User: The site I want to bind is chemically mixed. Acidic side chains sit beside greasy ones on a helix and an exposed strand, with a few lysines close by, so a binder has to pair charges and cover oily surface at once. The target is a bacterial GIY-YIG nuclease family protein, and the binder is an antibody Fv.
Target: MFYVYVIYSKKFDKIYIGQTMDLEIRLEEHNDGLSNYTKKFIPWELVYSEKADTRSDALRREKQLKSSRGRSFIWNDIIGKDKY
Starting antibody, heavy and light chains: VH: QVQLKESGPGLVAPSQSLSITCTVSGFSLTRKSVNWIRQPPGKGLEWLGMIRYDGDTNYNSALKSRLSITKDNSKSQVFLKMNSLQTDDTARYYCARGLLIFRRPSPPGYWGQGTLVTVSA VL: DIQMTQTTSSLSASLGDRVTISCRASHDIRNYLNWYQQKPDGTLKLLIYYANIDRSGVPSRFSGSGSGTDYSLTISNLEQEDVATYFCQQARNYPPTFGGGTKLEIK

Modelled complex:
Amino acid sequence: MFYVYVIYSKKFDKIYIGQTMDLEIRLEEHNDGLSNYTKKFIPWELVYSEKADTRSDALRREKQLKSSRGRSFIWNDIIGKDKY
Amino acid sequence: QVQLKESGPGLVAPSQSLSITCTVSGFSLTRKSVNWIRQPPGKGLEWLGMIRYDGDTNYNSALKSRLSITKDNSKSQVFLKMNSLQTDDTARYYCARGLLIFRRPSPPGYWGQGTLVTVSA
Amino acid sequence: DIQMTQTTSSLSASLGDRVTISCRASHDIRNYLNWYQQKPDGTLKLLIYYANIDRSGVPSRFSGSGSGTDYSLTISNLEQEDVATYFCQQARNYPPTFGGGTKLEIK
């Protein structure tokens, strides 16, 4: 089972889009500073995730979310609508 | 290995205050949130409040005037204080670690066994 | 506050059955919904979060579904160890409120 996910750094107003087989472990790694890009913007919060049955499906969905339309969805519909 | 354990007084008289200590291990209180939840006998779960990794707190508005949640990061302890107890405050009290850092309330992913508190004259 | 309703308070089923437990929110919770299992001894365990993400170590026979205000937990191939009370909880807004629970028994 694969997960396509989006994390948000409220402190730095940044997003990161990825995919993983173990969402809990991967998010701990980001917040532990074990990834070059994401260590700069700790802390990270999970704001979106979805299941994918295969690695190929997960890569396809990750690419779609990284597109202009996908990023617009994340910023407007996920982050923008759910502001506290 | 993540563990949480509640330690409380067991029996408390009405109008007195409740103090429960949650002792944690396997993680740092500077990196995770801790929630307090209670369950009256034979009833459902009620979220009481939480303390975030950075010390910020959030309380159930129905109980906010009587609740205080604090922590000591160096001792790995979280404290629940509830004032003005009545018999309907009889419940099993749980502490639970938030699963991940979430923009919203983090799901309690690791639970203590709970401690029963009985409020009786 | 967002109210969570589990209209079925208790449910009886046979070993090997497929059961579905329902949960309804008073407001759209945008998949910010968690499922918990409470064993008869009081032990609590997070099964599913964000409506359908399986918690690590949870058997694959447990699955979550739904959107908007209507959510479900499905248990396939029911086993004796699944005797428990199941609670939903919304996590869209503070306070993160629980449903009233659904007690599952094996007949």
What does the site look like, residue by residue, and how does the antibody meet it?

Reply: On the target, the acids are E24, E28, D32, E45 and D82, the greasy residues include L23, L27, L46, V47 and I79, and K51 and K83 add positive charge. Every structure here, and every verdict on binding, is computed from predicted models, not measured at the bench. Binder residues are counted straight along each chain, not by an antibody numbering scheme. In the starting model, the third heavy-chain loop lies along the target's E45 to V47 strand and reaches D82, heavy-chain R31 and K32 pair with the target's D32 and E28, and the second light-chain loop covers Y3, L23 and K51.

User: Start with that second light-chain loop, where Y50 faces the strand. Is the light-chain Y50W variant going to bind the target worse?

Reply: No, better, by prediction, so W50 is carried forward. Y50 rests only against the target's S49, while W50 spreads over L46, V47, Y48 and S49. Tryptophan's larger aromatic surface probably suits this partly greasy strand. The heavy chain also resettles: R52 gains a salt bridge with the target's E45 and Y53 meets P43, while L100 gives up L27 for E45.

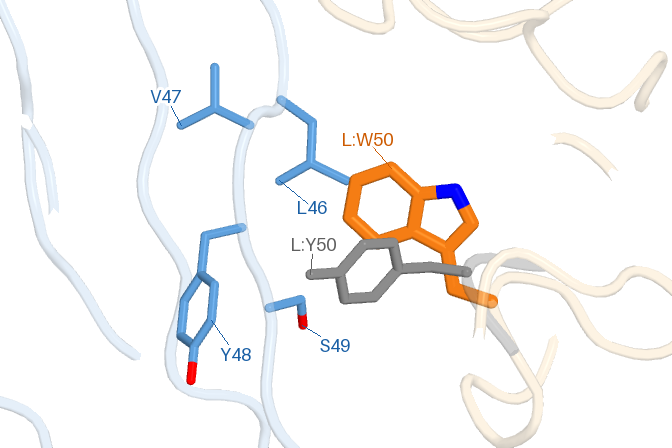
Light-chain Y50W with the target's L46, V47, Y48 and S49; the old side chain is gray, the new one orange and the target's residues blue. These views use one predicted model apiece and draw its polar contacts as dashes; the text goes by what most predictions agree on, which may be fewer bonds.

User: Now the third heavy-chain loop. Does heavy-chain L100I make this binder a better binder?

Reply: No, it's predicted to be no different, and the best design so far keeps L100. There, L100 lies against the target's E45 and its backbone hydrogen-bonds with L46. I100 touches E24, L27 and L46 instead, and the whole binder sits differently. Neighbouring I101 takes over the backbone bond to L46, but heavy-chain R97 loses its salt bridge with E28. The two side chains are alike in size and greasiness, so the gains and losses may simply offset.

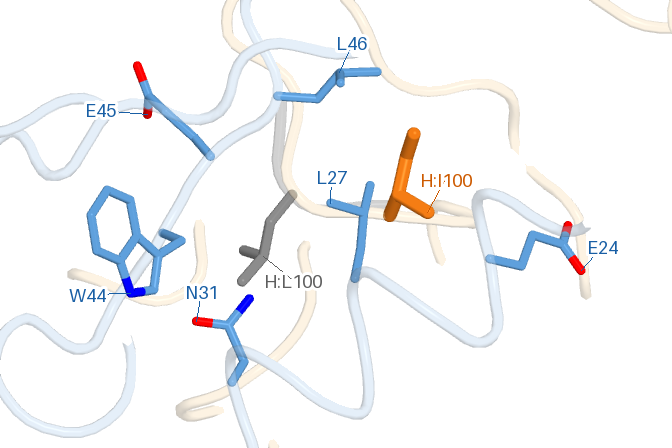
Heavy-chain L100I with the target's E24, L27, N31, W44, E45 and L46.

User: Two residues along, F102 is an aromatic in the same loop. Tell me whether heavy-chain F102I affects how the binder binds the target.

Reply: It seems to: binding is predicted to weaken, so F102 stays. F102 lies over the target's Y8, V47 and D82, and its backbone bonds with L46. I102 keeps only a side-chain contact with L46. Elsewhere, heavy-chain Y53 leaves P43, and R103 comes near the target's K10, which carries the same charge. One likely cost is a greasy side chain left with much less target surface to cover it.

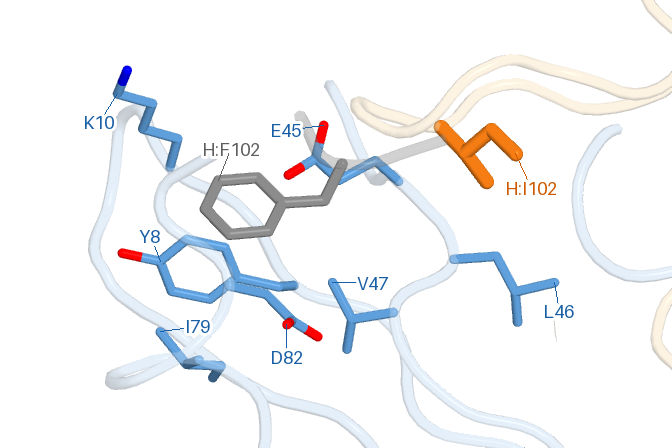
Heavy-chain F102I with the target's Y8, K10, E45, L46, V47, I79 and D82.

User: In the second heavy-chain loop, Y53 could lose just its hydroxyl. Is the heavy-chain Y53F variant going to bind the target worse?

Reply: No, about equally, according to the prediction, and Y53 is kept. Both side chains rest against the target's P43, which fits a contact that depends on the ring and not on the hydroxyl. The binder does shift around it: heavy-chain L100 moves from E45 to E24 and L27, and R97 loses its salt bridge with E28.

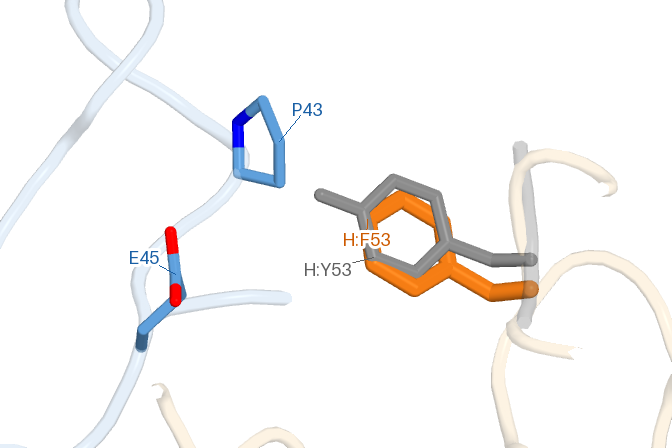
Heavy-chain Y53F with the target's P43 and E45.

User: The same small change is possible at Y49, a light-chain framework residue next to W50. Does light-chain Y49F make this binder a better binder?

Reply: Yes, it's predicted to, and F49 joins W50 in the best design so far. The contacts don't explain why. Y49 only grazes the target's L23 and E24, and F49 only grazes L23 and L46. Meanwhile the heavy chain loses contacts, including the salt bridge between R104 and the target's D82. A less polar ring beside greasy residues may help, but that is a tentative reading.

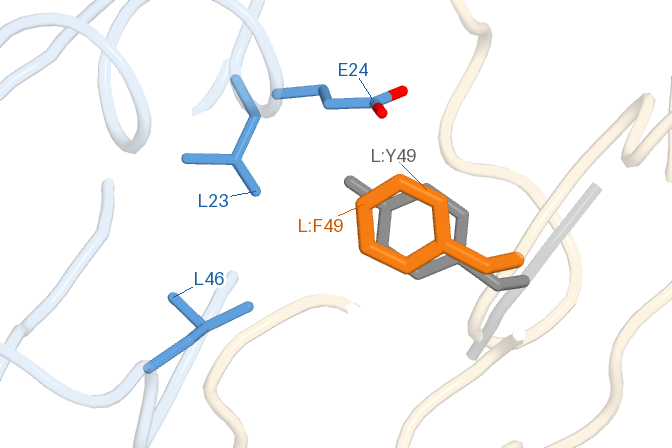
Light-chain Y49F with the target's L23, E24 and L46.

User: K32, in the first heavy-chain loop, is near two acids. Tell me whether heavy-chain K32N affects how the binder binds the target.

Reply: It seems to: predicted binding weakens, and K32 stays. In this model the lysine makes only loose contact with the target's E28 and D32, but N32 makes no lasting contact at all. Asparagine is shorter and uncharged, so the likely loss is a positive charge close to two negative ones. The binder also shifts, with heavy-chain L100 trading E45 for E24 and L27, so the substitution's effect isn't purely local.

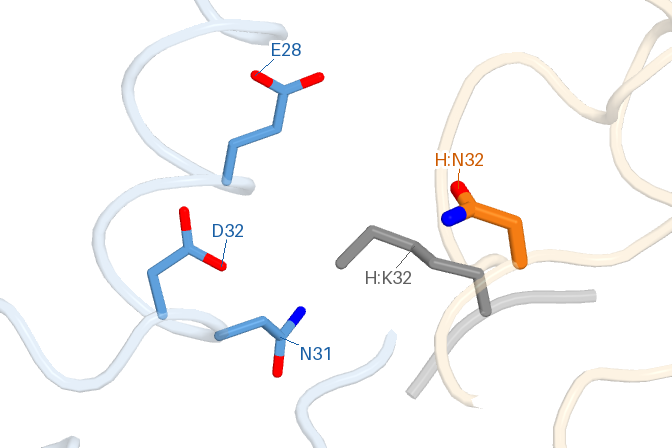
Heavy-chain K32N with the target's E28, N31 and D32.

User: The second light-chain loop carries an acid of its own, D54. Is the light-chain D54A variant going to bind the target worse?

Reply: Yes, worse, the prediction says, so D54 is retained. D54 hydrogen-bonds to the target's Y3 through both its backbone and its side chain. A54 merely sits near Y3, with neither bond. Alanine has no polar group to offer, which probably accounts for part of the loss. New contacts from heavy-chain R103 to D82 and K83, and from light-chain R55 to E24, don't make up for it.

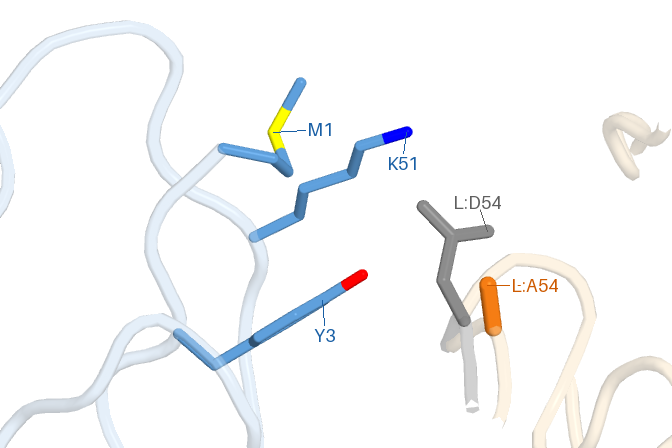
Light-chain D54A with the target's M1, Y3 and K51.

User: Back to F102, this time with a long, flexible greasy side chain. Does heavy-chain F102M make this binder a better binder?

Reply: No, a far worse one, as predicted, and F102 remains. In the best design so far, F102 covers the target's Y8, E45, V47, I79 and D82, with a backbone bond to L46. M102 touches only L46, and the binder settles in a different position. As with isoleucine, a greasy side chain ends up with little target over it, a plausible cost. Heavy-chain R31 gains a salt bridge with D32, but that isn't enough to rescue the prediction.

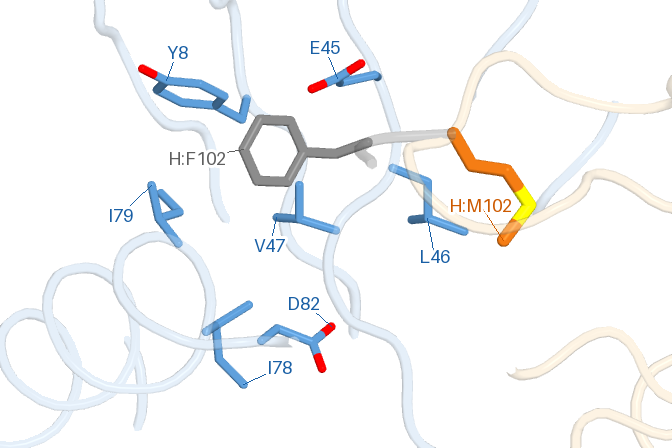
Heavy-chain F102M with the target's Y8, E45, L46, V47, I78, I79 and D82.

User: In the first light-chain loop, Y32 could become a long, positively charged residue. Tell me whether light-chain Y32R affects how the binder binds the target.

Reply: It seems to: binding is predicted to improve, and the best design so far now carries R32, F49 and W50. Y32 has no lasting contact in the model just before this change, while R32 comes close to the target's V47 and Y84. Nearby, light-chain R30 hydrogen-bonds to the backbone of K83 and F49 settles against E24, though D54 loses its side-chain bond to Y3. Added positive charge may suit a site rich in acids, but R32 forms no salt bridge, so the reason stays uncertain.

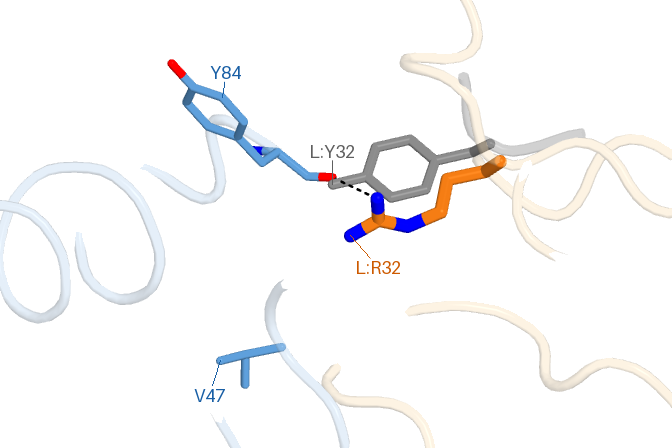
Light-chain Y32R with the target's V47 and Y84.

User: W50 is a large aromatic on the light chain. What about one on the heavy chain, in place of R103? Is the heavy-chain R103W variant going to bind the target worse?

Reply: Yes, far worse, on the prediction, so R103 stays. R103 lies against the target's D82 and its side chain bonds to the backbone of I79. W103 leaves both for L27 and L46, and the binder moves with it. Heavy-chain K32 and R52 lose their salt bridges with D32 and E45. Tryptophan is bulky and has no positive charge to set beside D82, which probably makes it a poor replacement.

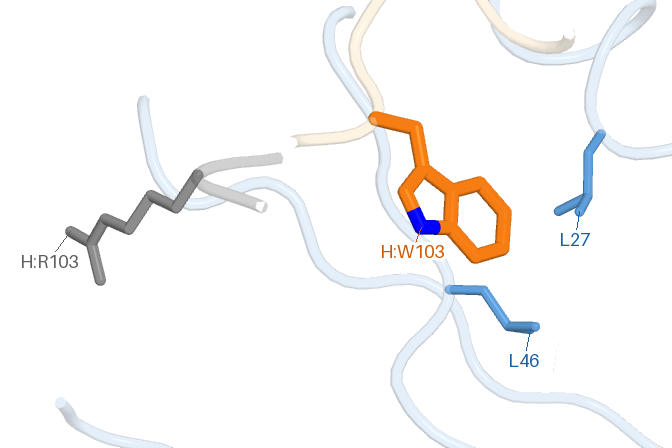
Heavy-chain R103W with the target's L27 and L46, the old binder laid onto the new pose.

User: R31 neighbours K32 in the first heavy-chain loop. Does heavy-chain R31N make this binder a better binder?

Reply: No, it's no different in the prediction, and R31 is kept. The arginine's side chain hydrogen-bonds to the backbone of the target's own N31, and the new asparagine does the same. A neutral polar group seems able to do this job, so the charge may not be needed here. Heavy-chain Y53 also picks up a hydrogen bond to E45, with no visible benefit.

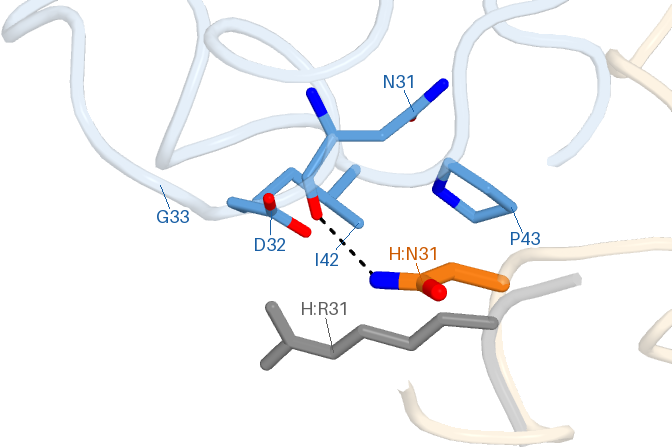
Heavy-chain R31N with the target's N31, D32, G33, I42 and P43.

User: At D54, asparagine would keep the size and polarity but drop the charge. Tell me whether light-chain D54N affects how the binder binds the target.

Reply: It seems to: binding weakens, by prediction, and D54 stays. D54's backbone bonds to the target's Y3, and N54 only sits near it. Since asparagine is so close in size, the negative charge itself probably matters; the target's K51, which paired with D54 in the starting model, is one possible reason. New contacts from light-chain R55 to E24 and from S56 to D22 don't compensate.

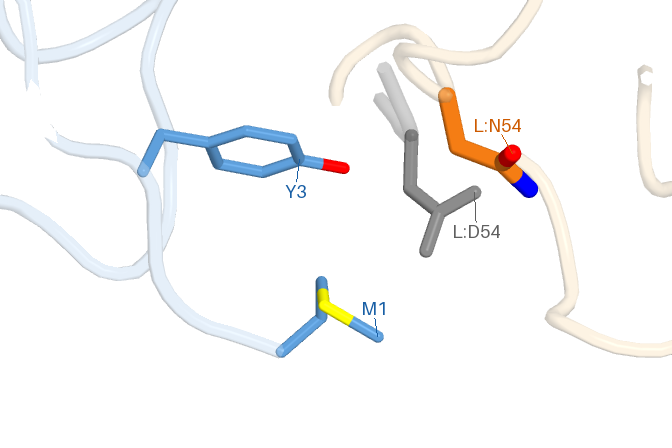
Light-chain D54N with the target's M1 and Y3.

User: Consider F102 with its ring kept and a hydroxyl added. Is the heavy-chain F102Y variant going to bind the target worse?

Reply: No, about equally, the model predicts, so the best design so far is unchanged. F102 and Y102 both cover the target's Y8, V47 and I79, and both keep the backbone bond with L46. Y102 also touches E45. The shared ring probably explains the similarity, and the extra hydroxyl brings no clear gain.

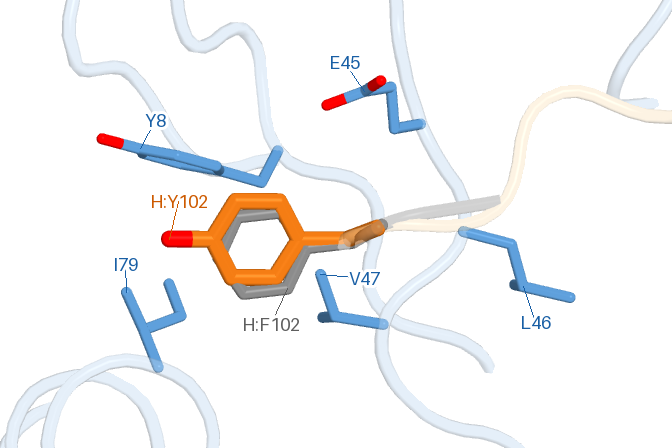
Heavy-chain F102Y with the target's Y8, E45, L46, V47 and I79.

User: And a polar side chain with no ring at all? Does heavy-chain F102Q make this binder a better binder?

Reply: No, it's predicted to be no different, and F102 is kept. The contacts alone would suggest something worse. Q102 only skims the target's E45, the backbone bond with L46 goes, and the binder shifts, costing heavy-chain K32 and R52 their salt bridges with D32 and E45. R31 does gain one with D32. Perhaps a polar side chain tolerates being uncovered better than isoleucine or methionine does, but that is only a guess.

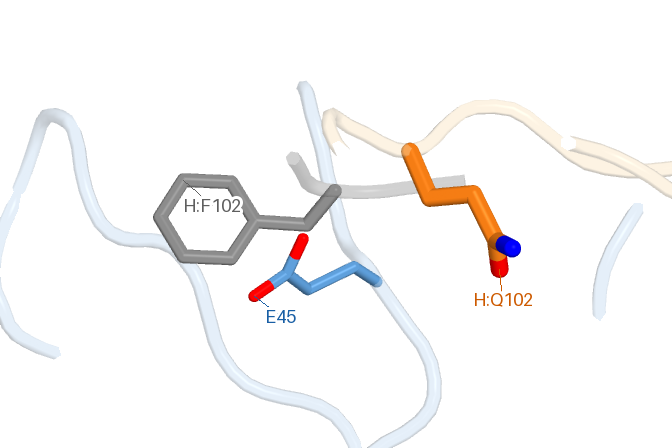
Heavy-chain F102Q with the target's E45, the old binder laid onto the new pose.

User: I53, in the second light-chain loop, is greasy too. Tell me whether light-chain I53S affects how the binder binds the target.

Reply: It doesn't appear to: predicted binding is about the same, and I53 stays. I53 rests against the target's Y3 and L23, whereas the smaller, polar S53 just brushes them. Light-chain F49 moves onto L23 and R32 bonds to the backbone of V47, which may offset the lost greasy contact.

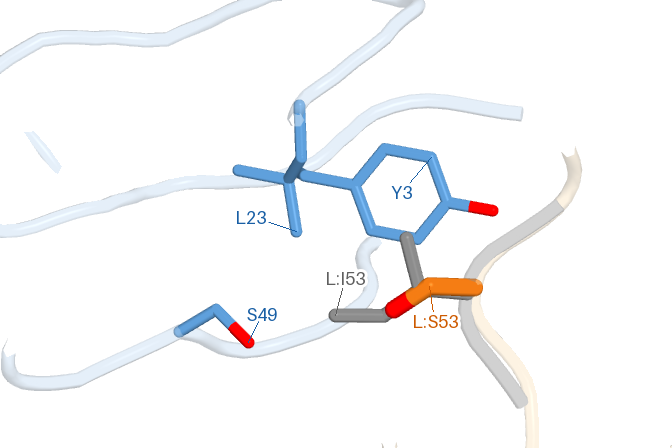
Light-chain I53S with the target's Y3, L23 and S49.

User: R104 follows R103 in the third heavy-chain loop. Is the heavy-chain R104Y variant going to bind the target worse?

Reply: Yes, worse, in the prediction, so R104 is retained. R104 forms a salt bridge with the target's D82. Y104 still reaches D82, lying against it and hydrogen-bonding to it, but it has no positive charge, and that is the likeliest cost. Light-chain R30 also loses its bond to the backbone of K83.

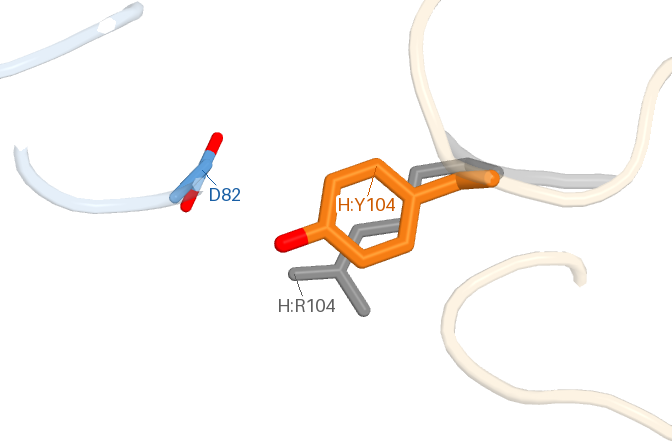
Heavy-chain R104Y with the target's D82.

User: Take light-chain position 32 again, now with the side chain stripped away. Does light-chain R32G make this binder a better binder?

Reply: No, a far worse one, by prediction, and R32 stays. R32 only skirts the target's V47 and Y84, and G32 makes no lasting contact. That direct loss looks too small to explain so large a drop. Heavy-chain K32 and R52 also lose their salt bridges with D32 and E45. Glycine removes the charge and makes the loop more flexible, so either could contribute.

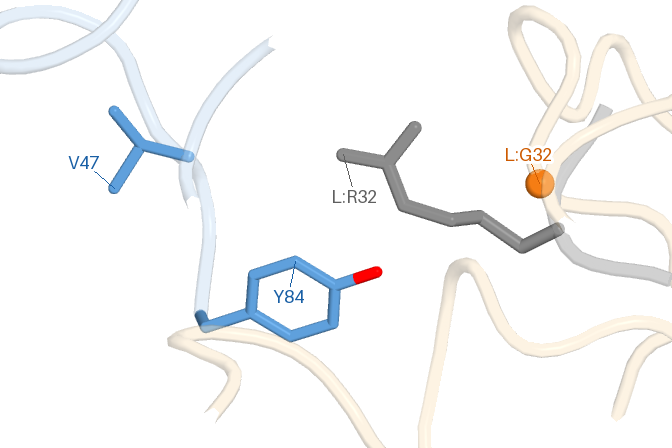
Light-chain R32G with the target's V47 and Y84.

User: Which design comes out best, then?

Reply: The one with three light-chain substitutions, Y50W, Y49F and Y32R, and the original heavy chain. It is predicted to bind far better than the starting antibody, though whether it binds at all is unknown.
Best design, heavy and light chains: VH: QVQLKESGPGLVAPSQSLSITCTVSGFSLTRKSVNWIRQPPGKGLEWLGMIRYDGDTNYNSALKSRLSITKDNSKSQVFLKMNSLQTDDTARYYCARGLLIFRRPSPPGYWGQGTLVTVSA VL: DIQMTQTTSSLSASLGDRVTISCRASHDIRNRLNWYQQKPDGTLKLLIFWANIDRSGVPSRFSGSGSGTDYSLTISNLEQEDVATYFCQQARNYPPTFGGGTKLEIK

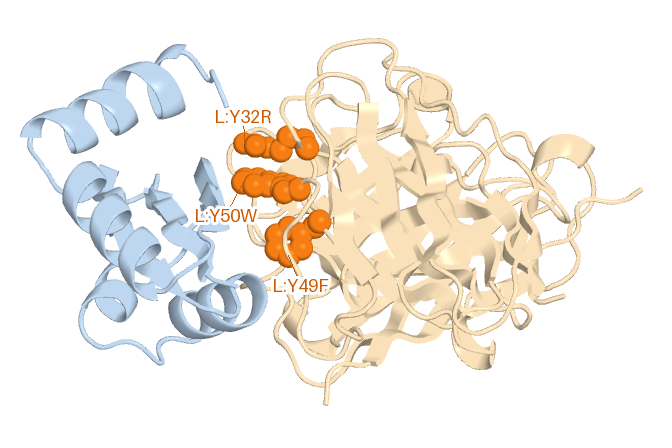
The whole final complex, target pale blue and binder pale orange, with the side chains that differ from the start as orange spheres.

User: What does this target want from a binder?

Reply: The predictions favor positive charge facing the target's acids. Heavy-chain R104 belongs opposite D82, R103 beside D82 and I79, and K32 near E28 and D32; each uncharged replacement tried there is predicted to be worse. On the light chain, position 32 favors arginine over tyrosine, and glycine should be avoided, though the contacts only partly say why. Position 54 favors an acid near Y3, since both alanine and asparagine weaken predicted binding.

Greasy surface favors broad aromatics. Light-chain W50 suits the strand from L46 to S49, and F49 beside it is favored over tyrosine for reasons that remain unclear. At heavy-chain 102, phenylalanine and tyrosine do equally well over Y8, V47 and I79. Isoleucine and methionine are best avoided there, yet glutamine holds up, so a ring is not strictly required.

Other positions look more forgiving: heavy-chain R31N, Y53F and L100I and light-chain I53S each leave predicted binding about level. Those were tried one at a time, so combining them is untested. The main things to avoid are giving up charge beside the acids, and swapping in a greasy side chain that the target doesn't cover.